# Fitting a minibinder to a VapC family toxin

The surface this binder covers runs from a strand near the target's N-terminus onto the surrounding helices and loops, and is largely hydrophobic, with a few charged groups. The target is a VapC family toxin from a type II toxin-antitoxin system of Nostocaceae. Nothing here has been assayed: the structures and all effects on binding are a model's predictions.

Target sequence: MAVYFLDSSALVKRYVAEIGSAWVVSLFDPTLKNHVFIAAITSVEITAAISRRFRGGSISSTDATTVYYQLRNDIQSEYQVLEITDSIINSGMALAEKYGLRGYDAVQYSCW

Starting binder, 78 residues: SMEEIKENFALFLLTKGEARDAVREEYGDEYRPAAFAFEADEDGNVSFVFHDDGPTYLVVPVDDVDGELEFTVTLKTD

This is the structural model for those sequences.
Amino acid sequence: MAVYFLDSSALVKRYVAEIGSAWVVSLFDPTLKNHVFIAAITSVEITAAISRRFRGGSISSTDATTVYYQLRNDIQSEYQVLEITDSIINSGMALAEKYGLRGYDAVQYSCW
Amino acid sequence: SMEEIKENFALFLLTKGEARDAVREEYGDEYRPAAFAFEADEDGNVSFVFHDDGPTYLVVPVDDVDGELEFTVTLKTD
Repeated sequence: MAVYFLDSSALVKRYVAEIGSAWVVSLFDPTLKNHVFIAAITSVEITAAISRRFRGGSISSTDATTVYYQLRNDIQSEYQVLEITDSIINSGMALAEKYGLRGYDAVQYSCW
Repeated sequence: SMEEIKENFALFLLTKGEARDAVREEYGDEYRPAAFAFEADEDGNVSFVFHDDGPTYLVVPVDDVDGELEFTVTLKTD
């Protein structure tokens, strides 16, 4: 049993068959009892990614609708959504100061 | 604990760009991992996971050694 945090680049592969999907799908085997966390914004990012694939013609409107429904169910039943709290923000500020990191990528963008 | 998970999440969010750059420095600029995640095992050890095409997994451990943030790139095979 392990804890995974999946960003949108990983999670989208559960819903659209592409390179890496087999590995991503394998994390959700119920016998493994893994815990999967996502950021709150990830649900929006997946929805946008599916919409881009539909508008680009790589998936049908029926398939896109099916994915939206599956995503909503999974958020309610499988994924644990991490809330960005003051403690996470404070830890991020301390790390960015100490190492000169790009806070824009992580704290500002992903925490919105 | 939940606090440890949240702290590791903050570290993951802040350093994933640098971890990706470390993987590209080791394997070349054309490397494009198929998926990006972090993994915490039952002992609380945390690593970034960059999954490439096929059975290959890249693991980038994040260490704070002597006050410096270090990444170790490890190629895994299934």

The binder's first strand pairs with the target's backbone at V3 and F5, while its first helix lies against target I88, L95 and L101. Its second strand and the following loop cover target I19, G20 and W23.

## Step 1: F36I

Predicted affinity increases with F36I, in the binder's first strand. The phenylalanine lies against target D7, whereas isoleucine meets target W112. A hydrophobic side chain probably finds a better partner in an indole than in a carboxylate. This variant becomes the working design.

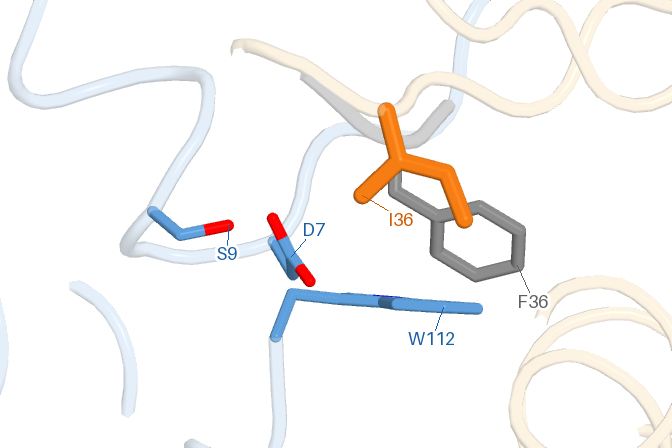
F36I with target D7, S9 and W112; the old side chain is gray, the new one orange and target residues blue. Dashes in these pictures mark polar contacts in a single prediction; the text follows the consensus of the predictions, so the two can differ.

## Step 2: K6D

K6D, in the first helix, is predicted to be severely damaging. Lysine hydrogen-bonds to target S87 and rests on I88; with aspartate, the model cannot place the binder reliably. The short acid plausibly lacks the reach for either contact, and it suits a helix less well. Lysine stays.

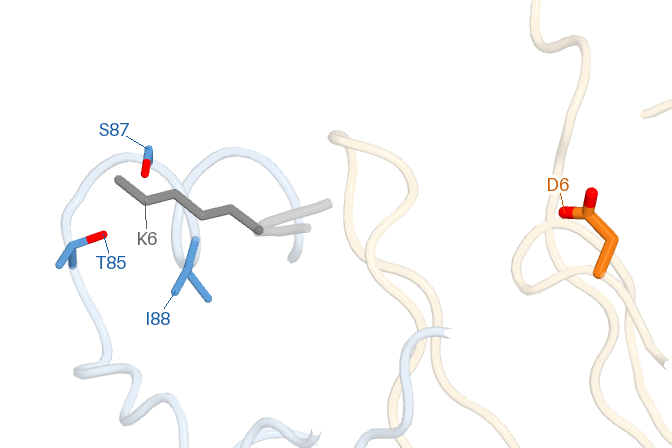
K6D, overlaid on the earlier design's pose, with target T85, S87 and I88.

## Step 3: F12W

With F12W in the same helix, the design is predicted to bind far better. Tryptophan keeps phenylalanine's contacts with target F5 and D7 and adds L6, suggesting that the larger ring fills this space more completely. Elsewhere, binder L14 gains target L101, and binder A35 and D53 engage target G20, although binder A34 lets go of target K13 and I19. The substitution is carried forward.

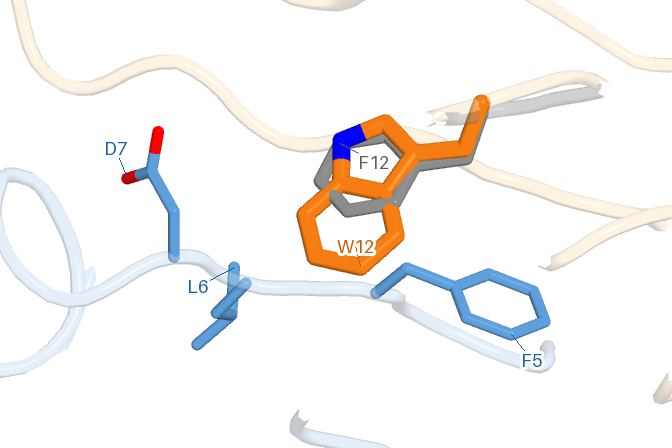
F12W beside target F5, L6 and D7.

## Step 4: A35I

A35I, on the first strand, is predicted to be tolerated, with no real gain. Isoleucine adds target A10 and V24 to alanine's contacts with K13, G20 and W23. There appears to be room here, but touching more surface need not improve a design. The working design keeps alanine.

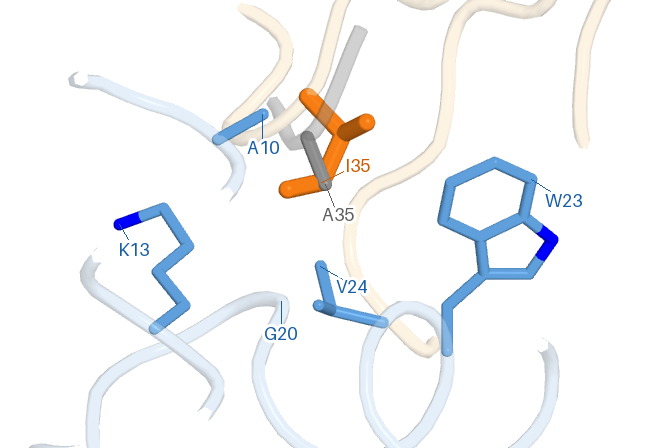
A35I among target A10, K13, G20, W23 and V24.

## Step 5: G17E

Predicted affinity decreases sharply with G17E in the first helix. Glycine has no consistent target contact, and glutamate only grazes target R102. The binder shifts, taking its K6 and F9 off target I88 and its N8 off target F5. Accommodating the new side chain may unseat the helix, and glycine is retained.

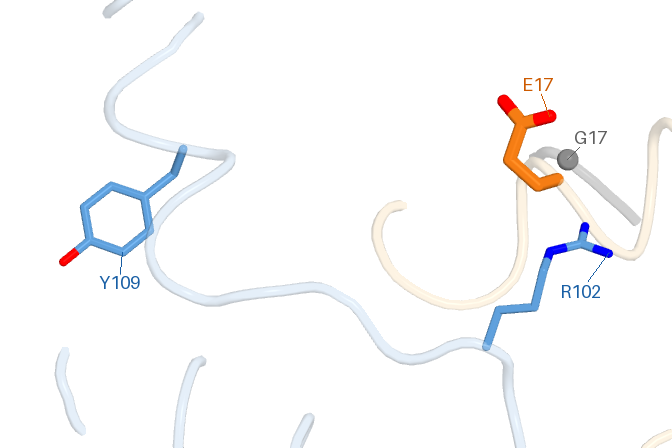
G17E with target R102 and Y109.

## Step 6: P33A

The loop substitution P33A makes the design much less likely to bind, by the model. Proline sits against target W112, while the alanine variant has no dependable bound arrangement. The ring may both supply a contact and stiffen the approach to the first strand. Proline remains.

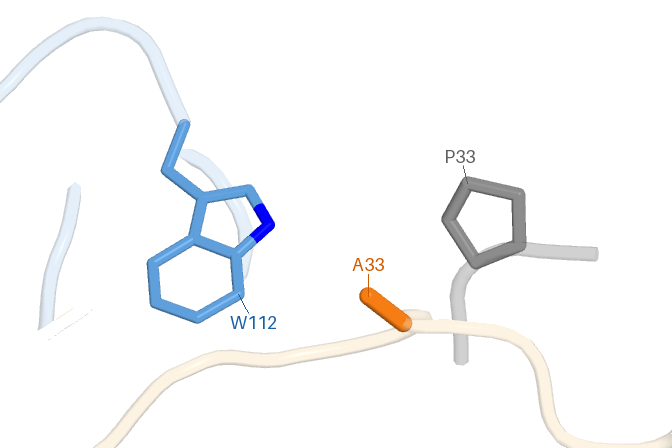
P33A with target W112.

## Step 7: H51K

H51K, on the second strand, is predicted to bind far worse and is dropped. Both residues touch target W23, but a flexible, charged lysine may be a poor replacement for a flat ring against an indole. Binder A35 and D53 also lose their hold on target G20.

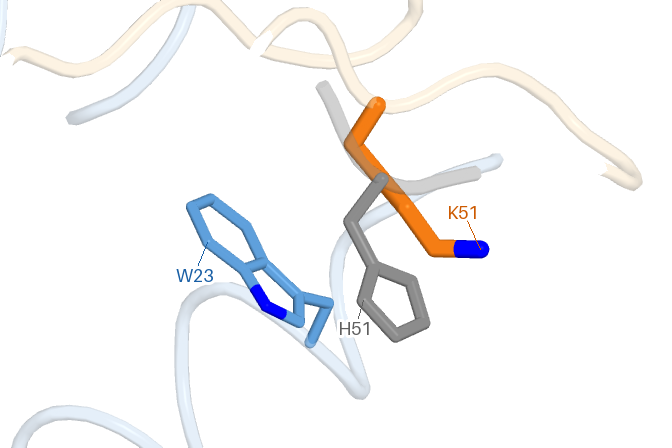
H51K beside target W23.

## Step 8: V46L

V46L, also on the second strand, is predicted to be advantageous and joins the working design. Neither valine nor leucine makes a lasting target contact, so direct packing does not explain this. Binder E42 gains a hydrogen bond to the backbone of target M1, perhaps through an adjustment within the binder's own fold.

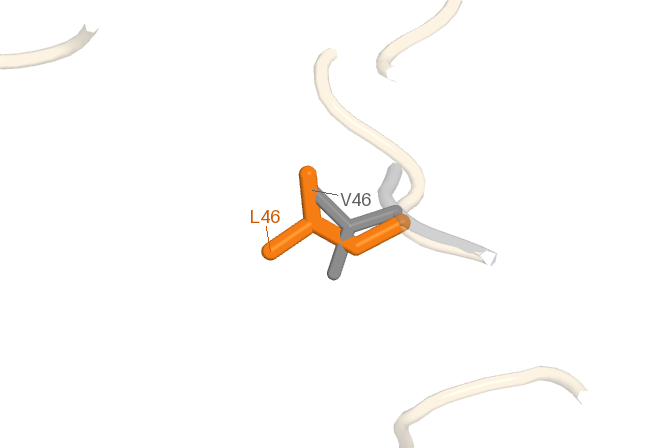
V46L, with no target residue near enough to be drawn.

## Step 9: E7Q

Predicted affinity is essentially unchanged by E7Q in the first helix. Glutamate and glutamine both just brush target S91 and L95, so the charge seems to matter little here. The substitution is not kept.

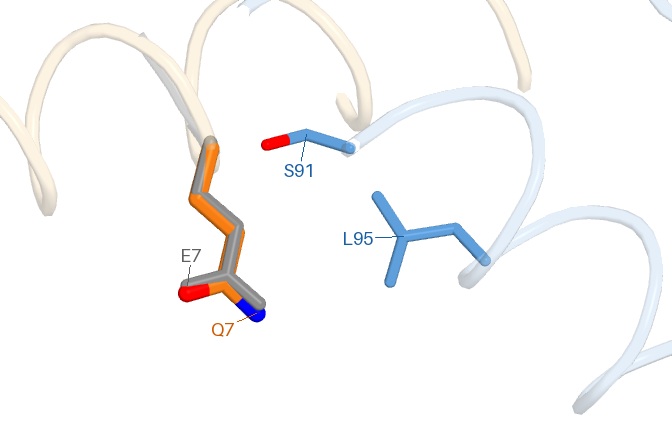
E7Q with target S91 and L95.

## Step 10: F38L

With F38L in the first strand, the design is predicted to bind worse, so phenylalanine stays. Leucine preserves both the backbone hydrogen bond and the side-chain contact with target F5, but binder E42 loses its bond to target M1. Leucine may fit against F5 less well than a flat ring does.

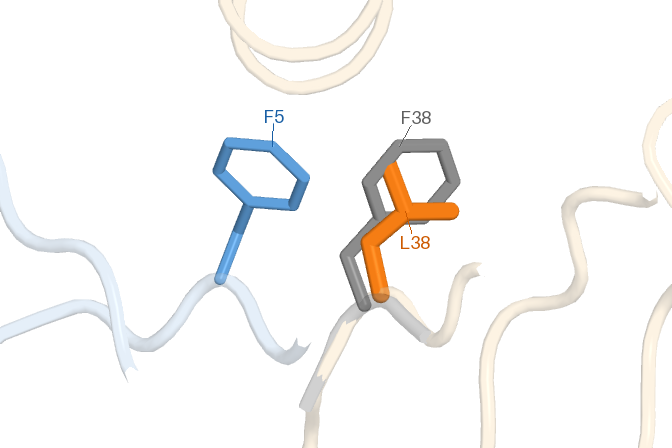
F38L beside target F5.

## Step 11: E68F

E68F, on the fifth strand, is predicted to be tolerated but brings no advantage. Like glutamate, phenylalanine only skims target Y99. Binder F9 gains target I84, while binder D64 loses its salt bridge to target K98, changes that may offset each other. The working design retains glutamate.

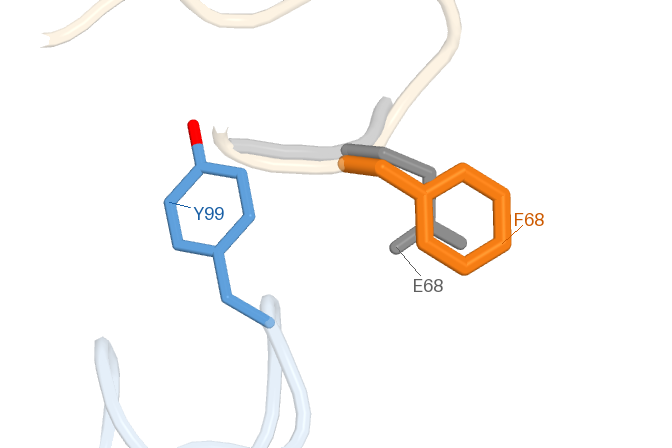
E68F with target Y99.

## Step 12: F38Y

Predicted affinity decreases with F38Y, which is set aside. Tyrosine keeps the backbone pairing and packing with target F5, yet the links from binder E42 to target M1 and from binder D64 to target K98 disappear. An aromatic ring alone seems insufficient; the added hydroxyl may be awkward in a close, nonpolar fit.

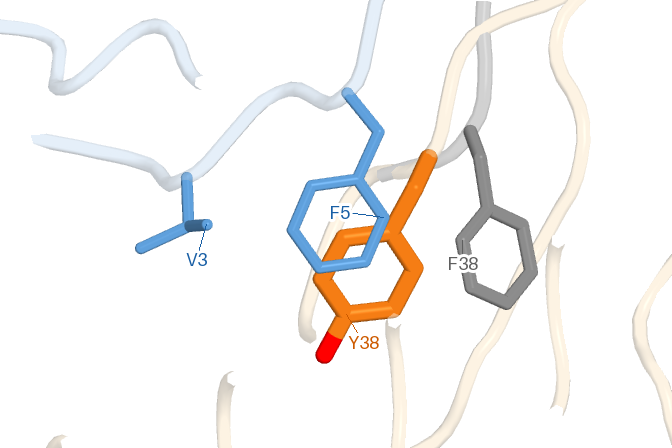
F38Y with target V3 and F5.

## Step 13: L11I

L11I, in the first helix, is predicted to be strongly damaging. Either isomer touches target L95, so that contact does not account for the result. Branching nearer the backbone may disturb the helix or its seating: across the interface, binder D53 loses hydrogen bonds to the backbone of target S21 and A22. Leucine is kept.

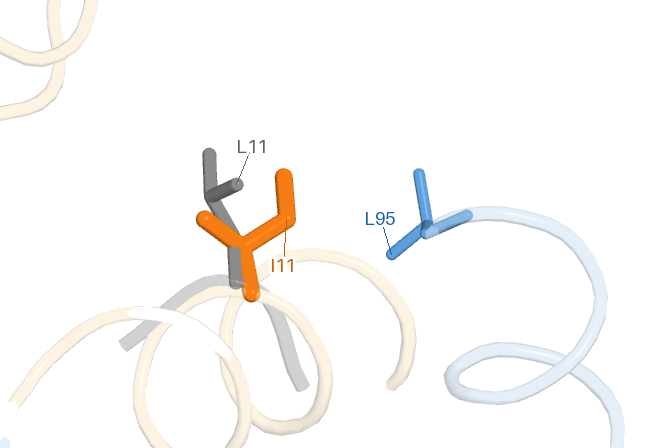
L11I beside target L95.

## Step 14: F38A

By the model, the design is far less likely to bind with F38A. The backbone hydrogen bond to target F5 survives, but the side-chain packing is gone, as is binder E42's bond to target M1. A methyl group probably leaves a gap where the ring sits. The substitution is discarded.

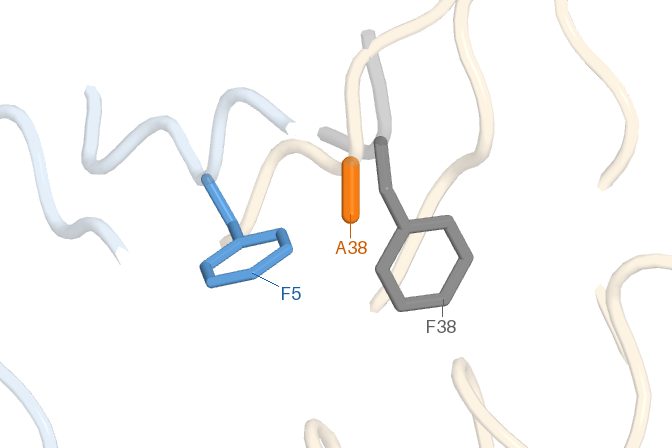
F38A with target F5.

## Step 15: F38V

F38V is predicted to bind much worse, and the working design is unchanged. Valine, like alanine, pairs with the backbone of target F5 without making the side-chain contact. This suggests that reach matters: leucine and tyrosine, which keep that contact, cost less than the small residues that lose it.

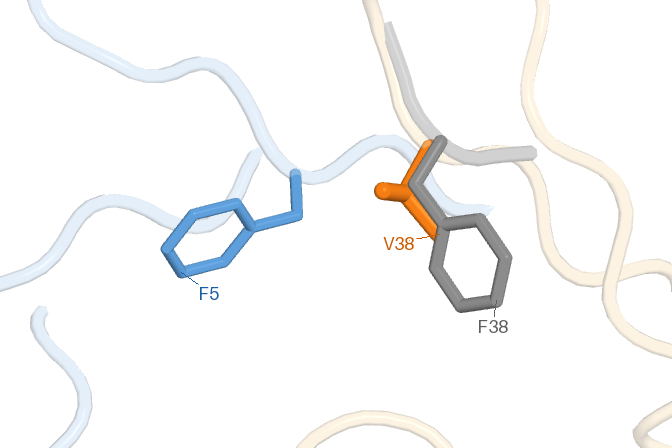
F38V with target F5.

## Step 16: D53I

D53I, in the loop after the second strand, is predicted to be damaging. Aspartate hydrogen-bonds to the target backbone from G20 through W23, where a helix begins and exposed amides would suit a carboxylate. Isoleucine cannot make these bonds and leans on target I19 instead, apparently a poor exchange. Aspartate stays.

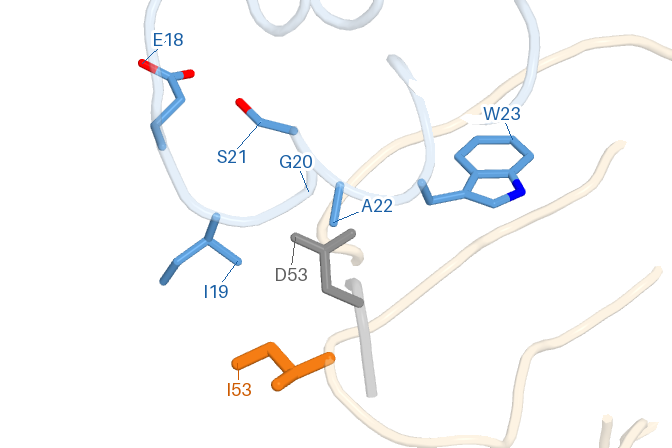
D53I with target E18 through W23.

## The design with F12W, F36I and V46L

The best design of the run carries these three substitutions. It is predicted to bind far better than the starting binder, and its interface is modelled with confidence.

Final sequence: SMEEIKENFALWLLTKGEARDAVREEYGDEYRPAAIAFEADEDGNLSFVFHDDGPTYLVVPVDDVDGELEFTVTLKTD

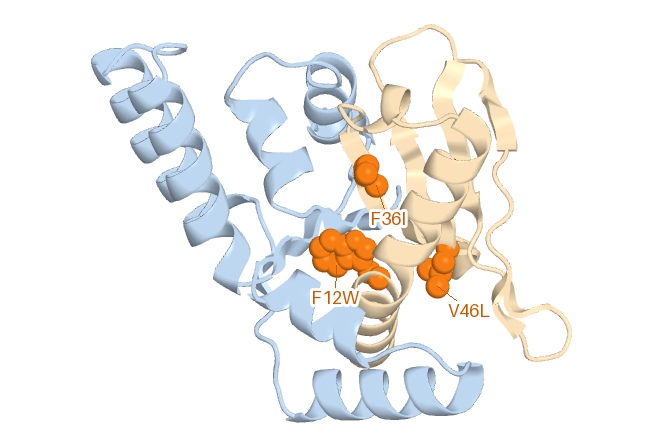
The final complex, with the target pale blue, the binder pale orange and the side chains changed by F12W, F36I and V46L as orange spheres.

## What this target wants from a binder

The predictions favor a binder strand that pairs with target V3 and F5 through positions 40 and 38, with aromatic side chains gathered around F5. Phenylalanine is the best residue tried at binder position 38, and tryptophan is preferred at 12. Isoleucine at 36 and leucine at 46 also help, though neither has a steady target contact in the final model.

Around that center, the model favors binder L11 against target L95, K6 against target I88, H51 against target W23, and D53 capping the target helix that starts at S21. It also prefers glycine at binder position 17 and proline at 33, possibly for the shape they allow.

The predictions argue against shrinking or hydroxylating binder F38, placing an acid at 6 or 17, swapping in isoleucine at 11 or lysine at 51, and trading the hydrogen bonds at 53 for hydrophobic contact. Extra bulk at 35 or 68, or removing the charge at 7, brings no predicted gain.